# Fitting a helical minibinder to a Flexivirga protein

A surface that mixes exposed leucines and tyrosines with arginines and open loop backbone poses an awkward problem: a binder must cover the nonpolar patches without depriving nearby polar groups of partners. Such a site was the target here, on an FAD-binding FR-type domain-containing protein from Flexivirga. None of these binders was made or assayed, so every structure and binding effect is a computed prediction.

Target sequence: MTADAQTTLSVTVEPQGLLSRLGAQPVVRVDSREHPARWGEPVTLAVQPGDHRAKAFYRYRGSKREIAPAGRTIAVGAGEHVRLVARVDGDDGAPTLRRV

Starting binder, 89 residues: GTGFFKRILKLLDEDPPEEQIKLYRHILRDVRRVIKEVEKEIEEAKEEGNKEKAEKYEKDKRELLEFEEELKEHKRRFLEEHEEEEEEQ

Modelled complex:
Amino acid sequence: MTADAQTTLSVTVEPQGLLSRLGAQPVVRVDSREHPARWGEPVTLAVQPGDHRAKAFYRYRGSKREIAPAGRTIAVGAGEHVRLVARVDGDDGAPTLRRV
Amino acid sequence: GTGFFKRILKLLDEDPPEEQIKLYRHILRDVRRVIKEVEKEIEEAKEEGNKEKAEKYEKDKRELLEFEEELKEHKRRFLEEHEEEEEEQ
């Protein structure tokens, strides 16, 4: 197994007020692949060491648009476990995707 | 937070008209459903004597009611705009 659980990238989309109750669906994209997410639960992916493009956003049913997208490139070393946290529904700020 | 409300209103402005009608229907239905759920949660919190929980849900209800009114007004303007465009033809 070439990309194993020892080298991982994890993205959590923080729960935001009423978003989950209104049916907004969080989504995580890593290197052009979308992964459906659940609010507050990490999406953990085995990845190759190197640079990865990560993006978090949400969709509302009936629309294909990405809402509040936050993206970044992040380096993941061999055997490293990188964790990112997305905040997509700030009243006064741009969406963020920060390493923790 | 009201960030979701602002972003949904922006989405409505950017989508094609035929998709906007479907979105208004979905959004208004979801908002009304959550208002009813929150009303039930307020009643339950009051029966438990949990004033803090009741006040939290009252705030959620107020925000949802305000959003519902914004959606209705946004839909009204959208429909008027399309009537005006038809007259210009």

Each design was compared with the parent, meaning the best design up to that point. Residues belong to the binder unless marked as the target's.

## Helix 1 and the target's Arg65 loop

The predicted affinity conferred by p.Leu11Asn/p.His26Gln roughly equalled the parent's, and neither mutation was kept. In helix 1, Leu11 had lain against target Ser63 and Arg65, whereas Asn11 met target Arg65 and Ile67. In helix 2, Gln26 lost the backbone hydrogen bond to target Tyr60. Arg7 gained one to the backbone of target Gly93, perhaps compensating.

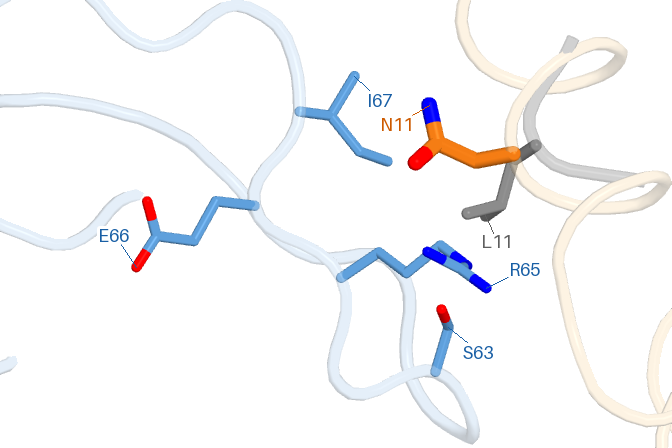
The p.Leu11Asn mutation near target Ser63, Arg65 and Ile67, with the old side chain gray, the new one orange and target residues blue. Here and below, any dashes link polar atoms that lie close in one sampled model; the description keeps to bonds found in a majority of the models.

As a variant of the parent, p.Glu14Gln/p.Asp15Val/p.Ala54Leu was a stronger predicted binder, and it became the new parent. Gln14 and the loop residue Val15 gave up a backbone hydrogen bond and a salt bridge, respectively, to target Arg65. Position 54 in helix 3 had no steady target contact either way. Meanwhile, Glu19 gained a hydrogen bond to target Ser63. Exposed salt bridges compete with water and can be worth little, but the contacts did not identify which mutation helped.

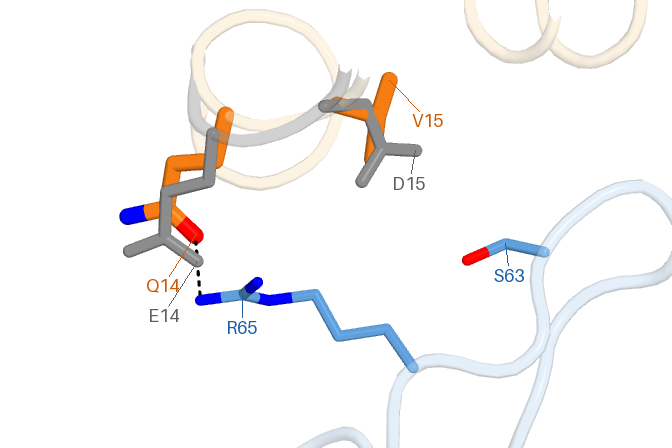
The p.Glu14Gln/p.Asp15Val mutations beside target Ser63 and Arg65.

With p.Arg7Ile/p.Glu41Phe/p.Leu64Arg, affinity was expected to fall sharply. No reliable bound arrangement emerged. In the parent, Arg7 paired with target Asp89, Glu41 with target Arg21, and Leu64 in helix 3 covered target Leu18 and Leu22. Removing those charges while adding one to a nonpolar patch offered several plausible causes.

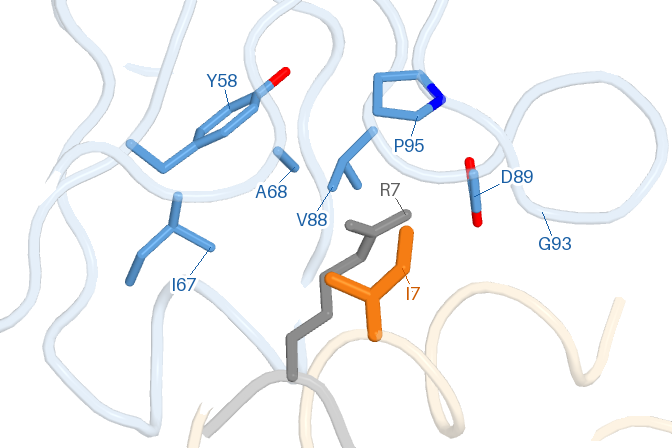
The p.Arg7Ile mutation near target Ile67, Ala68, Asp89 and Gly93.

Modelled binding after p.Gly3Lys/p.Leu11Glu/p.Glu63Tyr deteriorated greatly. Glu11 formed a salt bridge with target Arg65 where leucine had packed, while positions 3 and 63 remained marginal contacts. However, Phe4 lost its backbone hydrogen bond to target Asp89, and His26 lost its hold on target Tyr60 and Arg61. The new charge pair evidently could not rescue this combination.

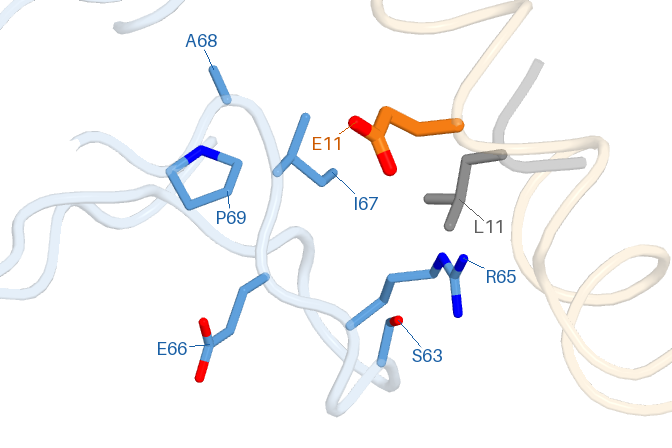
The p.Leu11Glu mutation near target Arg65 and Ile67.

## The target's tyrosines and leucine patch

Relative to the parent, p.Leu23Ala/p.Ile27Leu/p.Asp60Ile greatly weakened the predicted association. The binder could not be placed with confidence. Leu23 and Ile27 in helix 2 had both rested on target Tyr60, and Asp60 in helix 3 on target Leu18. Shortening one side chain and rebranching its neighbour may have spoiled the fit around the tyrosine.

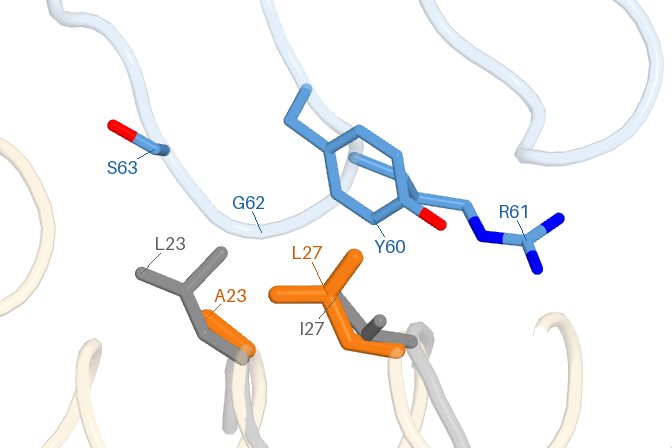
The p.Leu23Ala/p.Ile27Leu mutations beside target Tyr60, Gly62 and Ser63.

The computed affinity conferred by p.Arg7Trp/p.Asp60Ile trailed far behind the parent's. Trp7 reached additional surface at target Pro69 and Pro95 but lacked arginine's salt bridge to target Asp89. Phe4 slipped off target Leu19 and Leu22, and Ile60 no longer held target Leu18. The bulky indole may have displaced helix 1, although p.Asp60Ile, shared with the previous design, was also suspect.

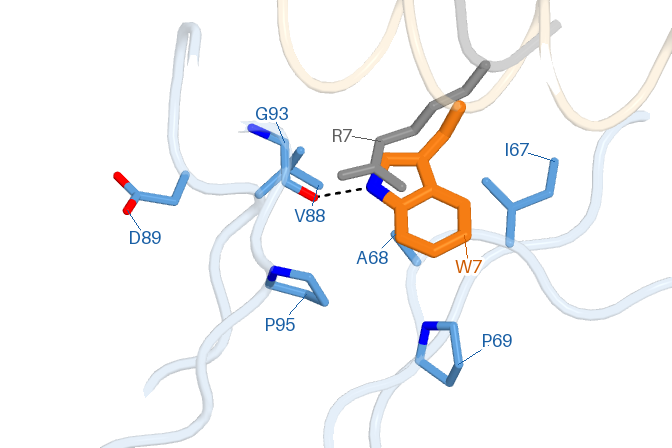
The p.Arg7Trp mutation near target Ile67, Pro69, Gly93 and Pro95.

The variant p.Phe4Tyr/p.Arg7Tyr/p.Ile8Val was a weaker predicted binder than the parent. Tyr4 hydrogen-bonded to the backbone of target Leu18 and Leu19 but let go of target Leu22 and Asp89. Tyr7 still packed on target Ile67 and Ala68, without arginine's polar bonds, and Val8 lost even a faint contact. Again, a ring at position 7 accompanied a loss.

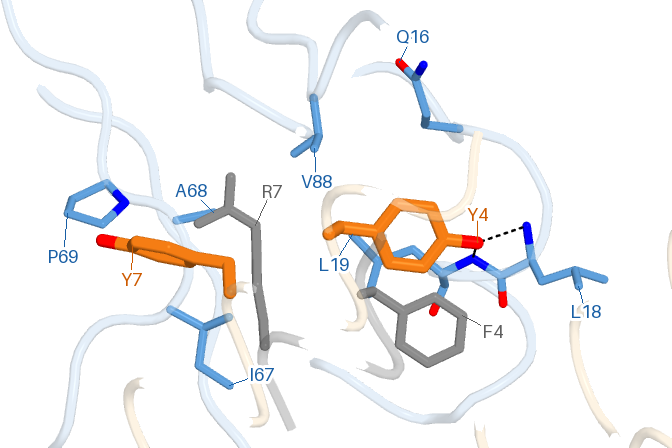
The p.Phe4Tyr/p.Arg7Tyr mutations near target Leu18, Leu19, Ile67 and Ala68.

With p.Val31Pro/p.Leu64Glu, a steep drop in affinity was predicted. The complex had no dependable geometry. Val31 had touched target Leu22, and Leu64 both that residue and target Leu18. Proline lacks the amide hydrogen that a helix needs, and glutamate is costly to bury against leucines, so either could have been responsible.

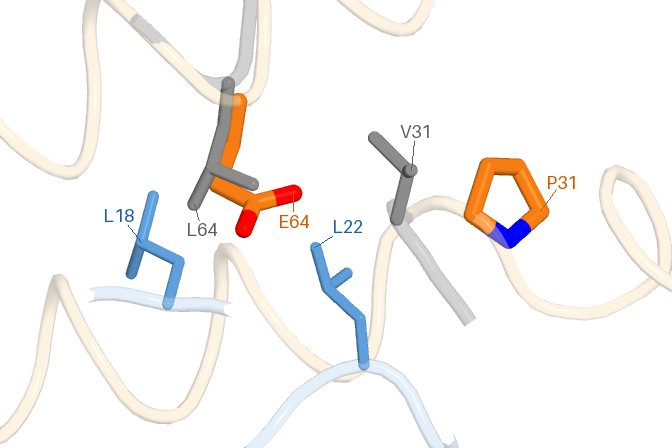
The p.Val31Pro/p.Leu64Glu mutations, overlaid on the parent's pose, near target Leu18 and Leu22.

Predicted binding after p.Phe4Ser/p.Asp30Tyr deteriorated severely. Ser4 hydrogen-bonded to target Asp89, and Phe5 took over Phe4's contact with target Leu22. In helix 2, Asp30 had hydrogen-bonded to target Tyr60 and formed a salt bridge with target Arg61. Tyr30 did neither, lying instead against target Leu22 and Gly23.

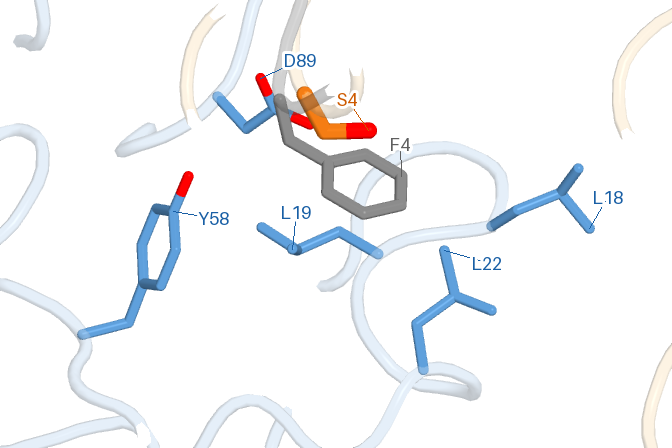
The p.Phe4Ser mutation near target Leu19, Leu22 and Asp89.

Relative to the parent, p.Phe4Ser/p.Arg7Asn strengthened the modelled association, and both mutations were carried forward. Ser4 and Asn7 only grazed the target, surrendering their predecessors' packing and polar bonds. Yet Phe5 settled onto target Leu18 and Leu22, and Ile8 onto target Tyr58. The smaller side chains probably let helix 1 reseat. Since Ser4 appeared here too, the preceding loss pointed toward p.Asp30Tyr, though neither design isolated a mutation.

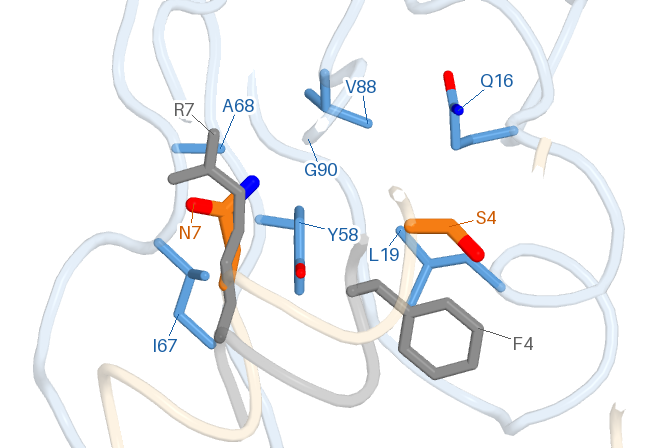
The p.Phe4Ser/p.Arg7Asn mutations near target Leu19, Tyr58, Val88 and Gly90.

## The arginine flanks and their neighbours

The predicted affinity conferred by p.Leu11Ala/p.Val31Ile/p.Glu63Ile was about level with the parent's, so the parent stayed. Ala11 kept target Ile67 but no longer reached target Arg65, and Ile31 only brushed target Leu22, on which valine had packed. Ile63 made firmer contact with target Leu18, possibly offsetting these losses.

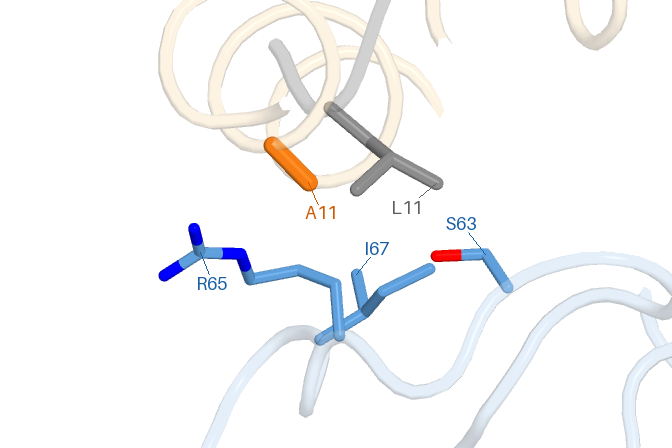
The p.Leu11Ala mutation near target Arg65 and Ile67.

As a variant of the parent, p.Leu11Met/p.His26Ile was computed to be a stronger binder, and it took over as parent. Met11 retained leucine's contacts with target Arg65 and Ile67, while Ile26 added target Tyr60 to histidine's contact with target Arg61. Asn7 also gained a hydrogen bond to the backbone of target Val88. Flexible methionine and nonpolar isoleucine plausibly suited the arginines' hydrocarbon stems and the tyrosine ring, but their contributions could not be separated.

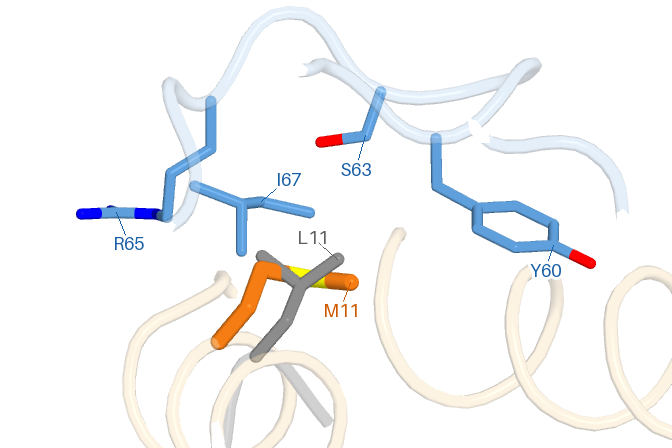
The p.Leu11Met mutation near target Tyr60, Arg65 and Ile67.

With p.Glu37Gln/p.Ile42Val, affinity was expected to stay put, and the pair was not adopted. In helix 2, Gln37 replaced a salt bridge to target Arg21 with a hydrogen bond, while position 42 stayed clear of the target. A neutral partner seemed sufficient, perhaps because Glu41 still supplied a negative charge.

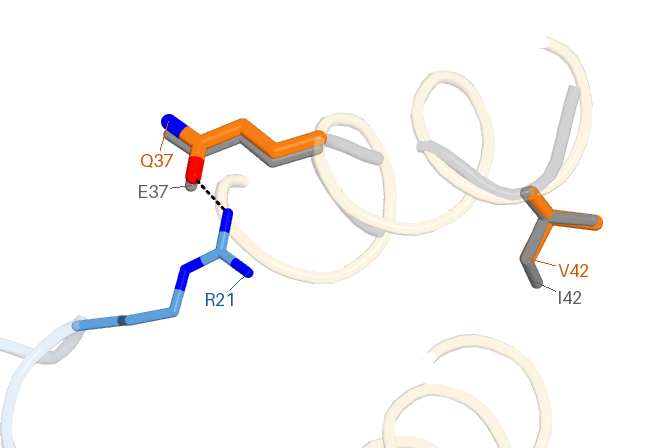
The p.Glu37Gln/p.Ile42Val mutations, shown with target Arg21.

Modelled binding after p.Asn7Thr/p.Glu19Asn/p.Leu64Lys deteriorated drastically. No trustworthy placement was found. The mutations shortened the residues that had hydrogen-bonded to target Val88 and Ser63, and put a charge where Leu64 had met target Leu18. Like arginine and glutamate before it, lysine at position 64 coincided with an unresolved complex, though always alongside other mutations.

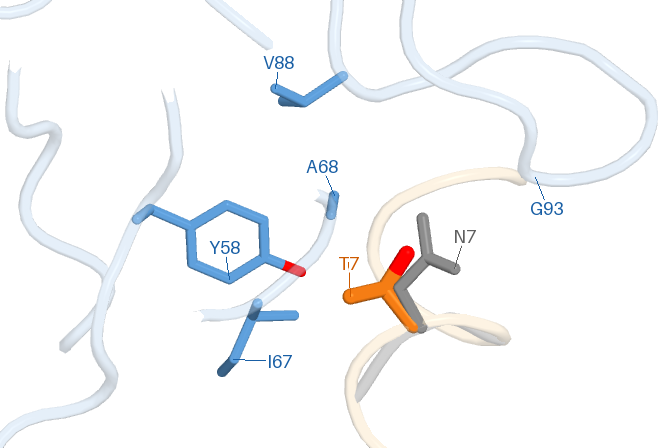
The p.Asn7Thr mutation, overlaid on the parent's pose, near target Ala68 and Val88.

Relative to the parent, p.Arg33Phe/p.Val38Ile/p.Asp60Asn scarcely altered the predicted association and was set aside. Phe33 lost arginine's hydrogen bond to the backbone of target Arg21, Ile38 remained peripheral, and Asn60 touched target Leu18 as aspartate had. Neither that bond nor the charge at position 60 appeared essential.

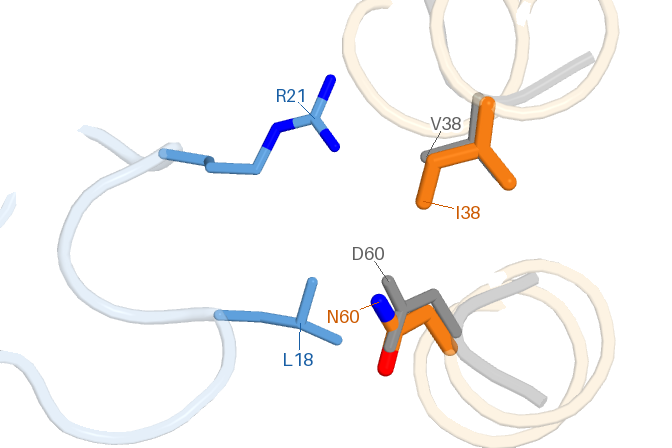
The p.Val38Ile/p.Asp60Asn mutations near target Leu18 and Arg21.

The computed affinity conferred by p.Leu23Asp/p.Val34Glu fell far short of the parent's. Asp23 abandoned target Gly62 and Ser63, and Glu19 lost its hydrogen bond there. In helix 2, Glu34 kept valine's contacts with target Arg21 and Leu22 and added a salt bridge to the former. Shielding a carboxylate from water beside a leucine may have cost more than that bridge returned.

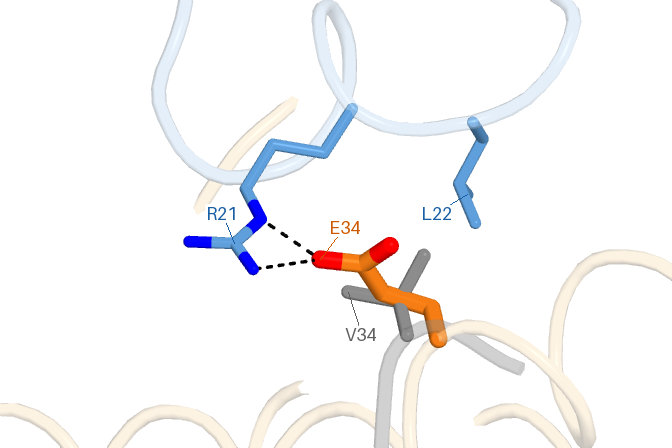
The p.Val34Glu mutation beside target Arg21 and Leu22.

The variant p.Ser4Asn/p.Val34Trp was a much weaker predicted binder than the parent. In the parent, Ser4 touched target Leu19 and made a backbone hydrogen bond with target Tyr58, whereas Asn4 only skimmed them. Trp34 lost target Leu22, and Glu37's salt bridge to target Arg21 disappeared. Both positions may have lacked room for the larger side chains in this arrangement.

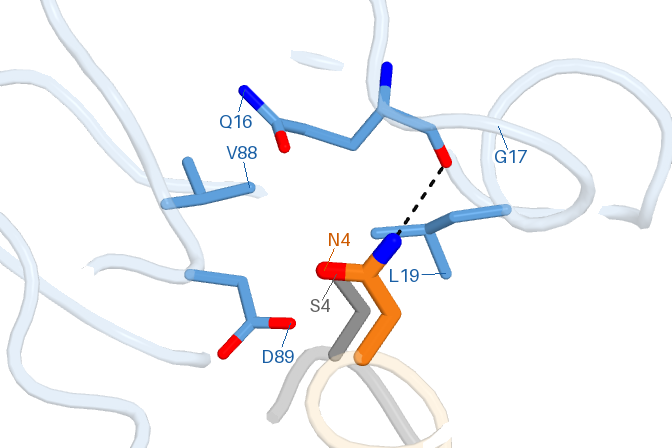
The p.Ser4Asn mutation near target Leu19, Val88 and Asp89.

With p.Phe5His/p.Met11Ile, affinity was predicted to decrease steeply. The binding mode became uncertain. Phe5 had covered target Leu18 and Leu22, a role for which polar histidine is less suited. Isoleucine's branching might have fitted poorly where Met11 met target Arg65 and Ile67, but that position's earlier tolerance of asparagine and alanine made His5 the likelier cause.

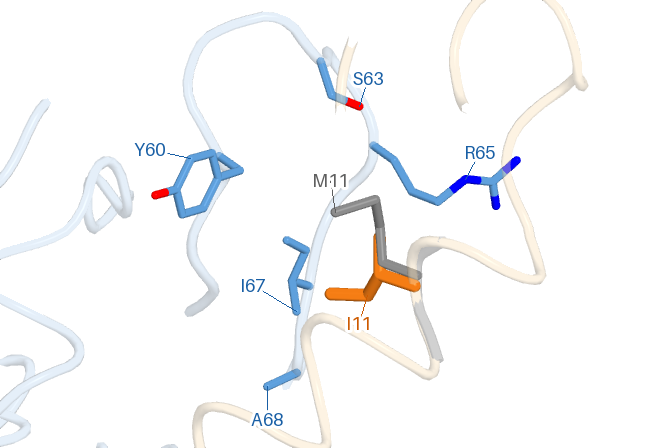
The p.Met11Ile mutation, overlaid on the parent's pose, near target Arg65 and Ile67.

## The whole interface

The best design overall carried p.Phe4Ser/p.Arg7Asn/p.Leu11Met/p.Glu14Gln/p.Asp15Val/p.His26Ile/p.Ala54Leu. It was predicted to bind far better than the starting design, with a confidently modelled interface.

Final sequence: GTGSFKNILKMLDQVPPEEQIKLYRIILRDVRRVIKEVEKEIEEAKEEGNKEKLEKYEKDKRELLEFEEELKEHKRRFLEEHEEEEEEQ

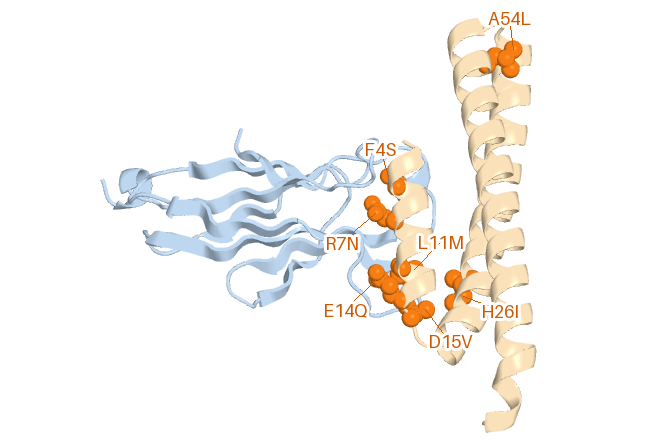
The final complex, with the target pale blue, the binder pale orange and side chains that differ from the start as orange spheres.

Since mutations always came in groups, the preferences at individual positions remained inferences. The predictions favoured nonpolar cover for target Leu18 and Leu22, supplied by Phe5, a compact Val34 and Leu64. Around target Tyr60 and its loop, they favoured aliphatic Ile8, Leu23, Ile26 and Ile27, with Asp30 as the polar partner for that tyrosine and target Arg61. In helix 1, they favoured the small polar pair Ser4 and Asn7, with Met11 against target Arg65 and Ile67. At the edges, Glu19 met target Ser63, while Glu37 and Glu41 met target Arg21, where glutamine also served at position 37.

The predictions argued against charges at positions 23, 34 and 64, aromatic rings at 7, 30 and 34, histidine at 5, and proline within helix 2. Overall, they favoured close nonpolar packing with well-placed hydrogen bonds over extra bulk or additional salt bridges.